Substitutions in a minibinder against an MFS transporter permease

The target is an MFS transporter permease from Subtercola, possibly a single domain of it.

Target sequence: MSQTFPLSRKSELGYSVDDVEKFLVDARLAYEARADVGAGGAADAGSPAVIDSRSIRSTSFDLQKGGYSTLHVDAALDRLEEAFAARERATGKRDLGDAQWYDVNRDRAREILARLEREAGHKFRRAGALSGGYDRREVDAFCARLVAYFRNGAPMPIETVRGALFMPKLGGYNETQVDLVLDAVVDVMVAVRP

Starting binder sequence: SPYVSEDMNNPEKAEGYRKYLEELYEVEKEAVAKKFALFFEVPRLKDTGSEEYARAAEELRQVRLFLRRLRILIRKVEEALEAAEQ

In silico complex, binder last:
């Protein structure tokens, strides 16, 4: 039996082969079905497994000993997510027109800005006092740079946002919430690129 | 879930989910430790402009992606445990 990805060692946890293979089949079908659908497709009633760039980012697989290498699967999903995002951007511009597409993404940017502009030290939920989080001063400074990008057009490469690093700090900002907001920032930046 | 099947009763499912969560939390600890090790390595290598910097930065990015996906799984299994304990 050929395998899509290298297997981890039999004592190590990898992603469930069945989960990954099923997801890849579903993603391939969704991608191929959506290729021509921009003109008239709607999600079928009773077809809840619509796969898009956002659902690829949020998918999870069971871990199993000797499963697929998580490194190789995650790298593949990263590329798959970008492929879906690129098509969604092209389809969105085609179906809505550029002006309306940018209006939707401007509304998303406005909502993100409302969070980024909250009082310093209070922009995100706190981790517990004995739990690790992100250093609030560093996150706040990065948020100020993002505000300058959104409001004033100050330069901010997408890779700077994707690779943002913050010192660990007990009782700092909740890592998951910060990461989700930065993901949303990247989504808007990707959606409005030329 | 590797320790839970559909034909189990709720106490059996809860035991399976608890066992699975123990494994997932250990994996999370290892990933967090790796993330922190790379977190300190990447800035040290940045000024070199080397292939080492590029590899470390990519490895850090991949660990962060894995950890994010793992935490989604952990939350799903925690919710399943809560349901089985009701």
């Amino acid at each position: 039996m050929s395998q899509t990805f290298p297997l981890s060692r039999k004592s190590e946890l990898g992603y469930s082969v069945d989960d990954v293979e099923k997801f890849l089949v579903d993603a391939r079908l969704a991608y191929e079905a959506r290729a021509d659908v921009g003109a008239g497709g709607a999600a079928d009633a009773g077809s809840p497994a619509v796969i898009d760039s956002r659902s690829i980012r949020s998918t999870s697989f069971d871990l199993q000993k000797g499963g697929y290498s998580t490194l190789h699967v995650d790298a593949a999903l990263d590329r798959l997510e970008e492929a879906f995002a690129a098509r969604e951007r092209a389809t969105g511009k085609r179906d809505l027109g550029d002006a309306q597409w940018y209006d939707v993404n401007r509304d998303r940017a406005r909502e993100i800005l409302a969070r980024l502009e909250r009082e310093a030290g209070h922009k995100f939920r706190r981790a517990g006092a004995l739990s690790g989080g992100y250093d609030r001063r560093e996150v706040d400074a990065f948020c100020a740079r993002l505000v300058a990008y959104f409001r004033n057009g100050a330069p901010m490469p997408i890779e700077t946002v994707r690779g943002a690093l913050f010192m660990p700090k007990l009782g700092g900002y909740n890592e998951t919430q910060v990461d989700l907001v930065l993901d949303a920032v990247v989504d808007v930046m990707v959606a409005v690129r030329p | 879930s590797p320790y839970v099947s559909e034909d189990m009763n709720n106490p059996e499912k809860a035991e399976g989910y608890r066992k699975y969560l123990e494994e997932l939390y250990e994996v999370e600890k290892e990933a967090v430790a790796k993330k922190f090790a790379l977190f300190f390595e990447v800035p040290r290598l940045k000024d070199t402009g080397s292939e080492e910097y590029a590899r470390a930065a990519e490895e850090l990015r991949q660990v962060r992606l894995f950890l994010r996906r793992l935490r989604i799984l952990i939350r799903k299994v925690e919710e399943a445990l809560e349901a089985a304990e009701q």

Every structure and outcome here is a computed prediction of the interface, not a laboratory measurement.

Mutant 1 carries L24F and L70V and is predicted to destabilize the complex. Binder position 24, in helix 1, rests on target L63 with either side chain, while position 70, in helix 2, only grazes it. However, the binder's S1 and Y20 lose their hydrogen bonds to target D62. The bulkier ring may displace these neighbors, though V70 could also contribute. The starting design remains the parent sequence.

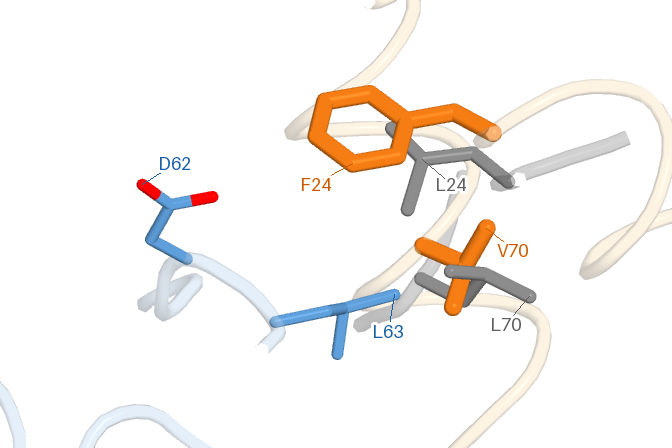
L24F and L70V near target D62 and L63, with old side chains gray, new ones orange and target residues blue. These views use one predicted model apiece and draw its polar contacts as dashes; a bond that most other predictions lack is treated as absent in the text.

Mutant 2, with F66Y and I72Q in helix 2, leaves the modelled interface about as good as before. Y66 lies against target Y15 and T70 just as phenylalanine does, so an added hydroxyl seems tolerated. Q72 keeps isoleucine's contact with target S58 but not with S60, and binder K76 loses its hydrogen bond to that serine. Neither substitution is kept.

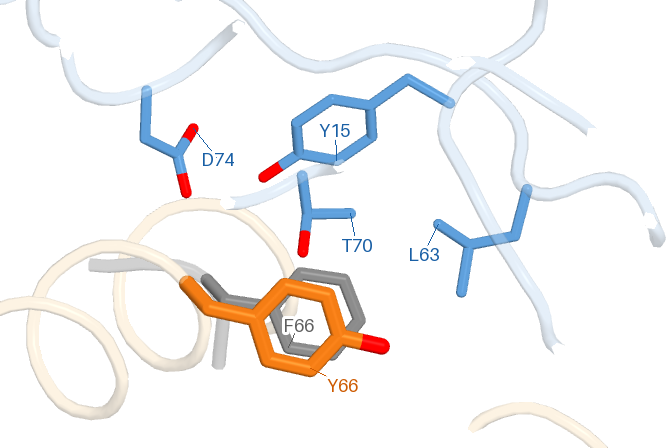
F66Y with target Y15, L63, T70 and D74.

Mutant 3 combines V32W, K35F and L65R, and it outperforms the parent sequence in silico. In helix 1, V32 has no lasting contact, whereas tryptophan spreads over target L165, M167 and P168. F35 trades lysine's salt bridge with target E175 for packing on L165, although binder F36 and F39 give up some of their contacts in this region. In helix 2, L65 hardly reaches target D74 and D78, but arginine forms a salt bridge with D78. Rings on a nonpolar patch and a positive charge beside acids both plausibly help, and their shares cannot be separated. This becomes the parent sequence.

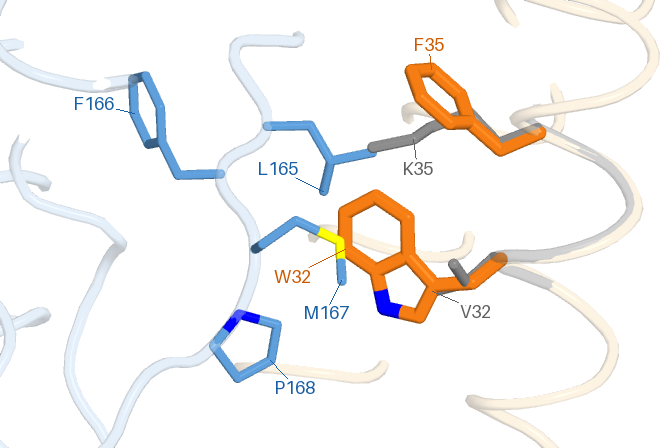
V32W and K35F with target L165, F166, M167 and P168, the old binder overlaid on the new pose.

Mutant 4 introduces N9S, W32L and K76H, and the modelled interface deteriorates. Binder loop position 9 is away from the target either way, and H76 makes a hydrogen bond to target S60. L32, however, holds none of tryptophan's contacts with target L165, M167 and P168, and binder R71 loses its salt bridge to target E175. The likeliest reading is that leucine, like valine, is too small to reach the patch.

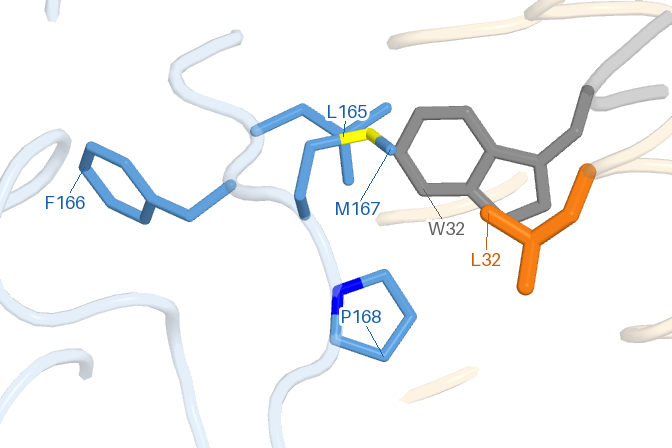
W32L with target L165, F166, M167 and P168.

For mutant 5, E28R with R61E, the computed effect is neutral. In helix 1, R28 packs against target P168, which glutamate only brushes. Position 61 in helix 2 has no persistent partner with either charge. Binder R68 picks up a salt bridge to target D78, but the added contacts bring no net benefit, and the parent sequence stays.

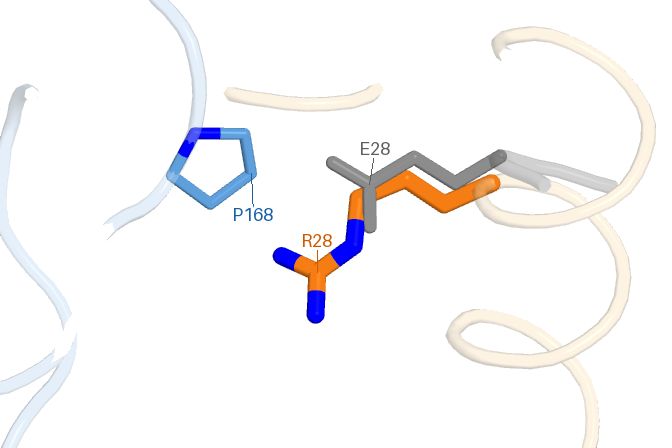
E28R beside target P168.

Mutant 6 has E6P, Q62A and R68K and performs on a par with the parent sequence in silico. Binder loop position 6 stays off the target, and A62 largely gives up glutamine's packing on target L71. In helix 2, R68 forms salt bridges with target D179 and D183 and a hydrogen bond to the R162 backbone, but sits near the like charge of target R57. Lysine instead lies on target G163 and bonds to the A164 backbone. Lost attraction and relieved repulsion may cancel. The mutant is set aside.

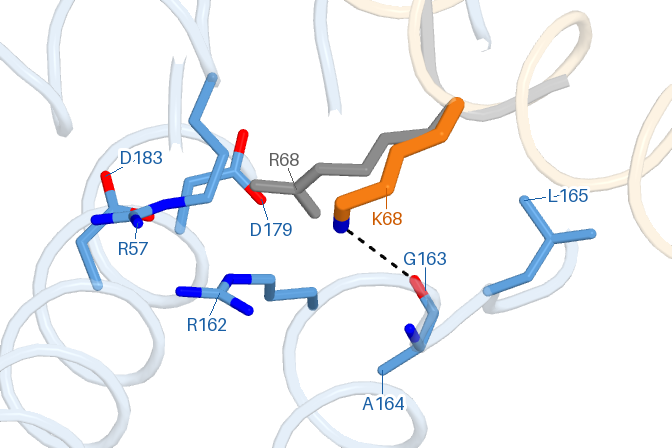
R68K with target R57, R162, G163, A164, L165, D179 and D183.

Mutant 7, bearing F36I, R71E and R75A, is computed to be highly unfavorable. I36 loses the phenylalanine's contact with target M167. In helix 2, both arginines pair with target E175, and R75 also with D179, while neither replacement holds a contact. The binder shifts, pulling its W32 and F35 off target L165. Removing positive charge and adding an acid beside these carboxylates is a probable cause, with the lost ring perhaps adding to it.

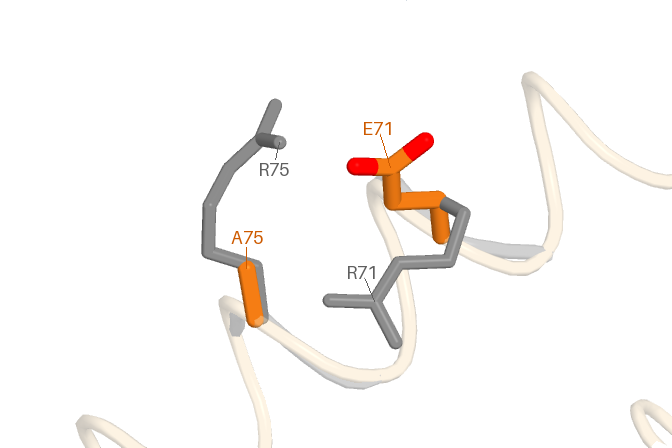
R75A and R71E, the old binder overlaid on the new pose, with no target residue near enough to draw.

Mutant 8 brings together E28Q, R65E and R69Q and is predicted to destabilize the complex severely. Position 28 has little contact to lose, but E65 replaces the salt bridge to target D78 with a charge that should repel it. R69, in helix 2, pairs with target D74, packs on L77 and hydrogen bonds to the backbone of I56 and T59. Glutamine does none of this, and the binder adopts a different pose. The two arginines appear to help fix its placement.

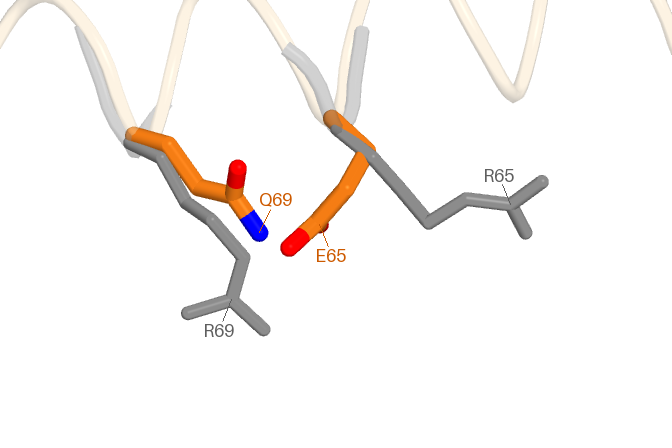
R69Q and R65E, the old binder overlaid on the new pose, with no target residue within drawing range.

With Y20H, F35Y and R71K, mutant 9 underperforms in silico. Y20, in helix 1, packs on target D62 and hydrogen bonds to it and to the L63 backbone, whereas the shorter histidine scarcely meets D62. Y35 preserves the packing on target L165. K71 lies against target Y134 instead of pairing with E175, so keeping the charge does not keep the salt bridge. The losses at 20 and 71 are both plausible causes.

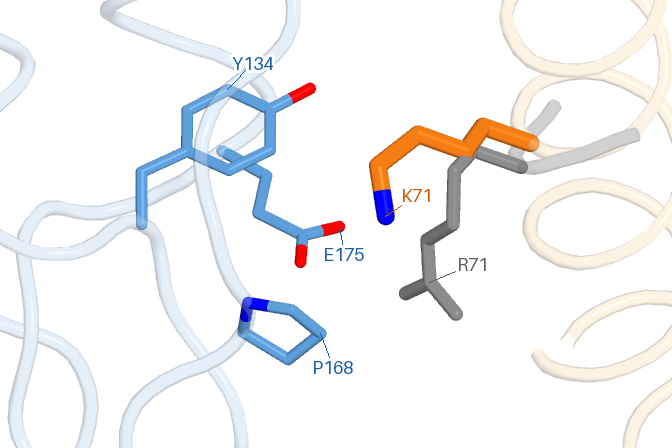
R71K with target Y134, P168 and E175.

Mutant 10 pairs R61E with Q62A, and the modelled interface improves. Binder position 61 still has no stable contact, and alanine only skims target L71, where glutamine packs. Elsewhere, binder L24 gains packing on target L63 and binder R68 on target G163. Helix 2 may settle better, but the contacts do not really explain the gain, and each substitution has already appeared in a neutral mutant. Both pass into the new parent sequence.

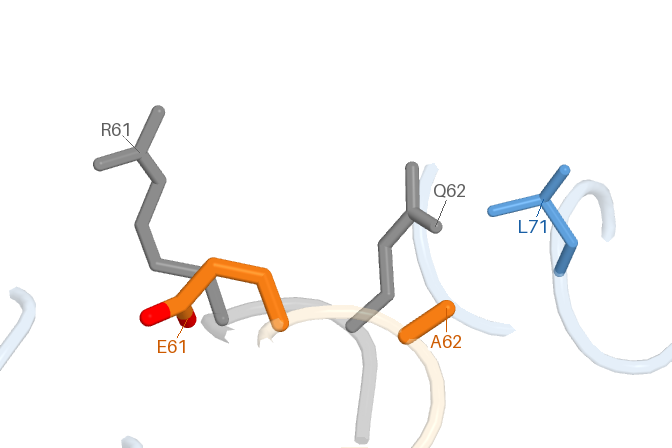
Q62A and R61E with target L71.

Mutant 11 contains F36W and R68K and is computed to be unfavorable. W36 rests on target M167 as phenylalanine does, gaining no new partner. In this parent sequence, R68 packs on target R57 and G163 and hydrogen bonds to the R57 backbone, all of which lysine exchanges for a bond to the A164 backbone. Since R68K is tolerated in mutant 6, either its cost depends on its surroundings or the larger ring at 36 is responsible.

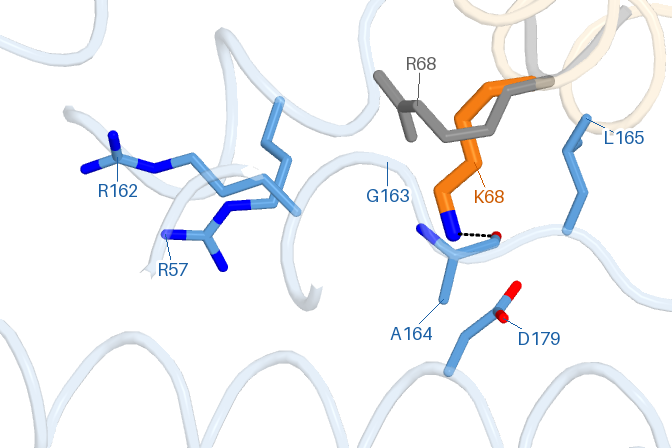
R68K with target R57, R162, G163, A164, L165 and D179.

In mutant 12, with F35M, F36Y and R71Y, the modelled interface deteriorates sharply. M35 leaves target L165, and Y36 moves from target M167 to P168. Y71 cannot form arginine's salt bridge with target E175 and only brushes N174 and T176. Binder L24, R64 and R68 also lose packing. Disturbing the nonpolar patch and the neighboring charge pair together probably loosens both helices.

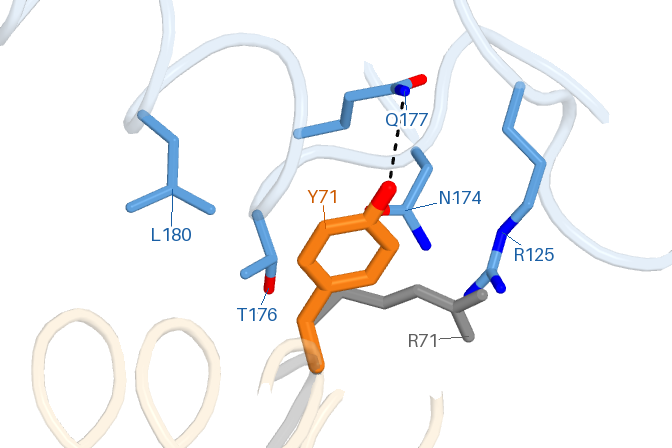
R71Y with target R125, N174, T176, Q177 and L180, the old binder overlaid on the new pose.

Mutant 13, carrying S1M, F36W and R71G, falls far below the parent sequence in silico. M1 retains the backbone hydrogen bond to target D62, but G71 loses the salt bridge to target E175. The pose shifts, taking W36 from target M167 to Y149, F150, V188 and V192, and binder W32 off target L165. The new nonpolar contacts do not compensate. F36W stays on M167 in mutant 11, which points toward the glycine, with no side chain and poor helix propensity, as a cause of the shift.

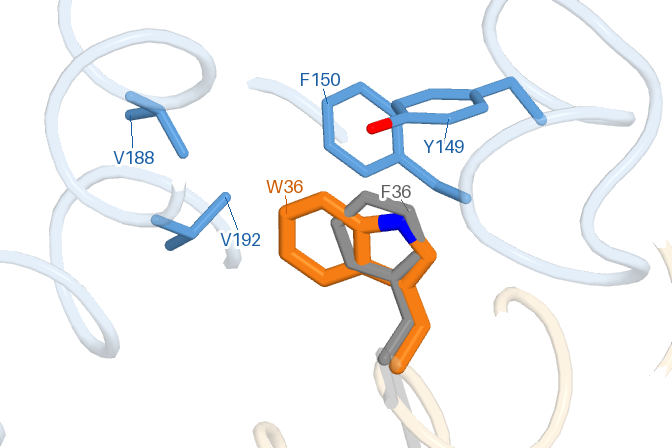
F36W with target Y149, F150, V188 and V192, the old binder overlaid on the new pose.

Mutant 14 makes the substitutions S1M and E82A, with no appreciable change in predicted stability. The binder's first residue bonds to target D62 through its backbone, so its side chain probably matters little. Position 82, late in helix 2, is clear of the target as either residue. Neither is carried forward.

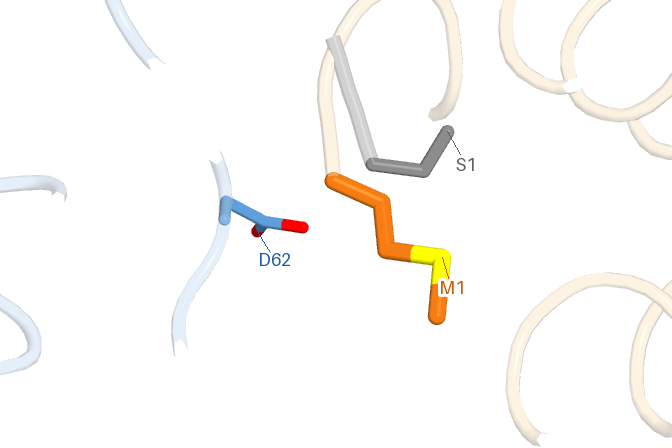
S1M beside target D62.

Mutant 15 combines Y20H, E28R and A62L and is predicted to destabilize the complex greatly. Histidine again loses tyrosine's hydrogen bonds to target D62 and L63, and R28 this time finds no partner. L62 restores packing on target L71, but the binder's L24 and R68 lose the contacts gained in mutant 10, and its R71 turns from target E175 to Y134. The drop exceeds that of mutant 9, so bulk at 62 may compound the loss of tyrosine.

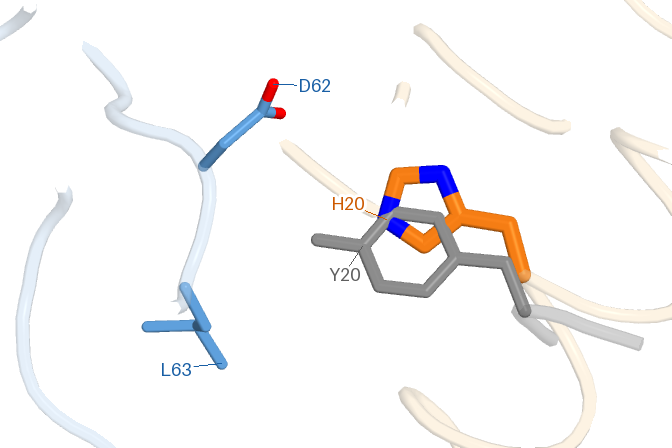
Y20H with target D62 and L63.

Mutant 16, with F35R, R65L and K76R, underperforms in silico. R76 preserves the hydrogen bond to target S60. R35 leaves target L165 for a salt bridge with E175, and binder W32 comes off target L165, F166 and M167. L65 packs on target D74 but cannot pair with D78. The new salt bridge apparently does not repay these losses, and F35 may help to hold the tryptophan in place.

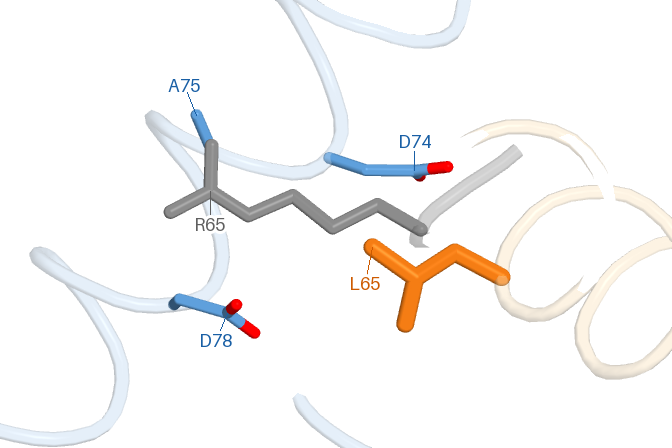
R65L with target D74, A75 and D78.

Mutant 17 carries F35Y, R68K and R69I and is computed to be very unfavorable. No binding arrangement is predicted with confidence, so new contacts cannot be assigned. Y35 and K68 each occur in earlier mutants that still dock, which casts suspicion on R69I. Isoleucine can supply neither the salt bridge to target D74 nor the hydrogen bonds to the target's I56 and T59 backbone.

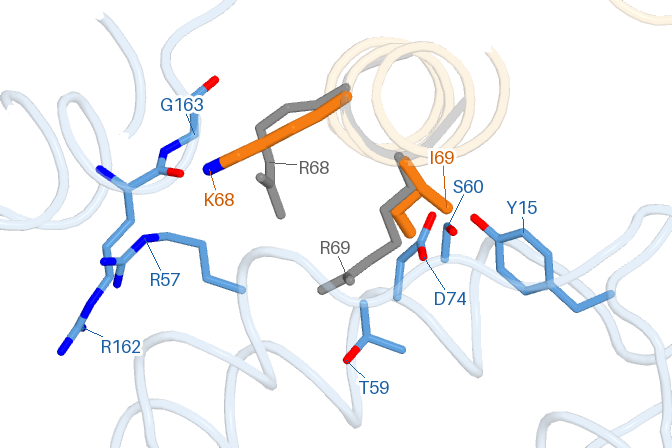
R69I and R68K with target Y15, R57, T59, S60, D74, R162 and G163, the mutant overlaid on the earlier design's pose.

The best design overall is mutant 10, which differs from the start by V32W, K35F, R61E, Q62A and L65R. It far outperforms the starting design in silico, and its interface is predicted with confidence.

Final binder sequence: SPYVSEDMNNPEKAEGYRKYLEELYEVEKEAWAKFFALFFEVPRLKDTGSEEYARAAEELEAVRRFLRRLRILIRKVEEALEAAEQ

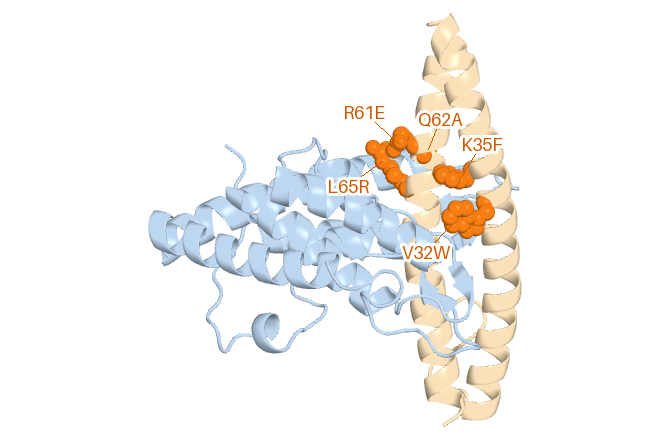
The whole final complex, with the target pale blue, the binder pale orange and the side chains that differ from the start as orange spheres.

Against this target, the predictions favor aromatic side chains on helix 1 and arginines on helix 2. Binder W32, F35 and F36 cover the target's nonpolar stretch from L165 to P168, while binder Y20 and L24 hold target D62 and L63. Among the binder's arginines, R65 pairs with target D78, R69 with D74 and the nearby backbone, and R71 and R75 with E175, the latter also reaching D179. The case for R68 is weaker. Binder E61 and A62 are favored as a pair, for reasons the contacts leave unclear, and positions 1 and 82 appear permissive.

The predictions disfavor a small side chain at binder position 32, a charge at 35, histidine at 20, and acidic or neutral residues in place of the arginines that face target carboxylates. Every mutant that replaces R69 or R71 fares worse, even with lysine at 71. Because the substitutions come in groups, these preferences are inferences from recurring patterns.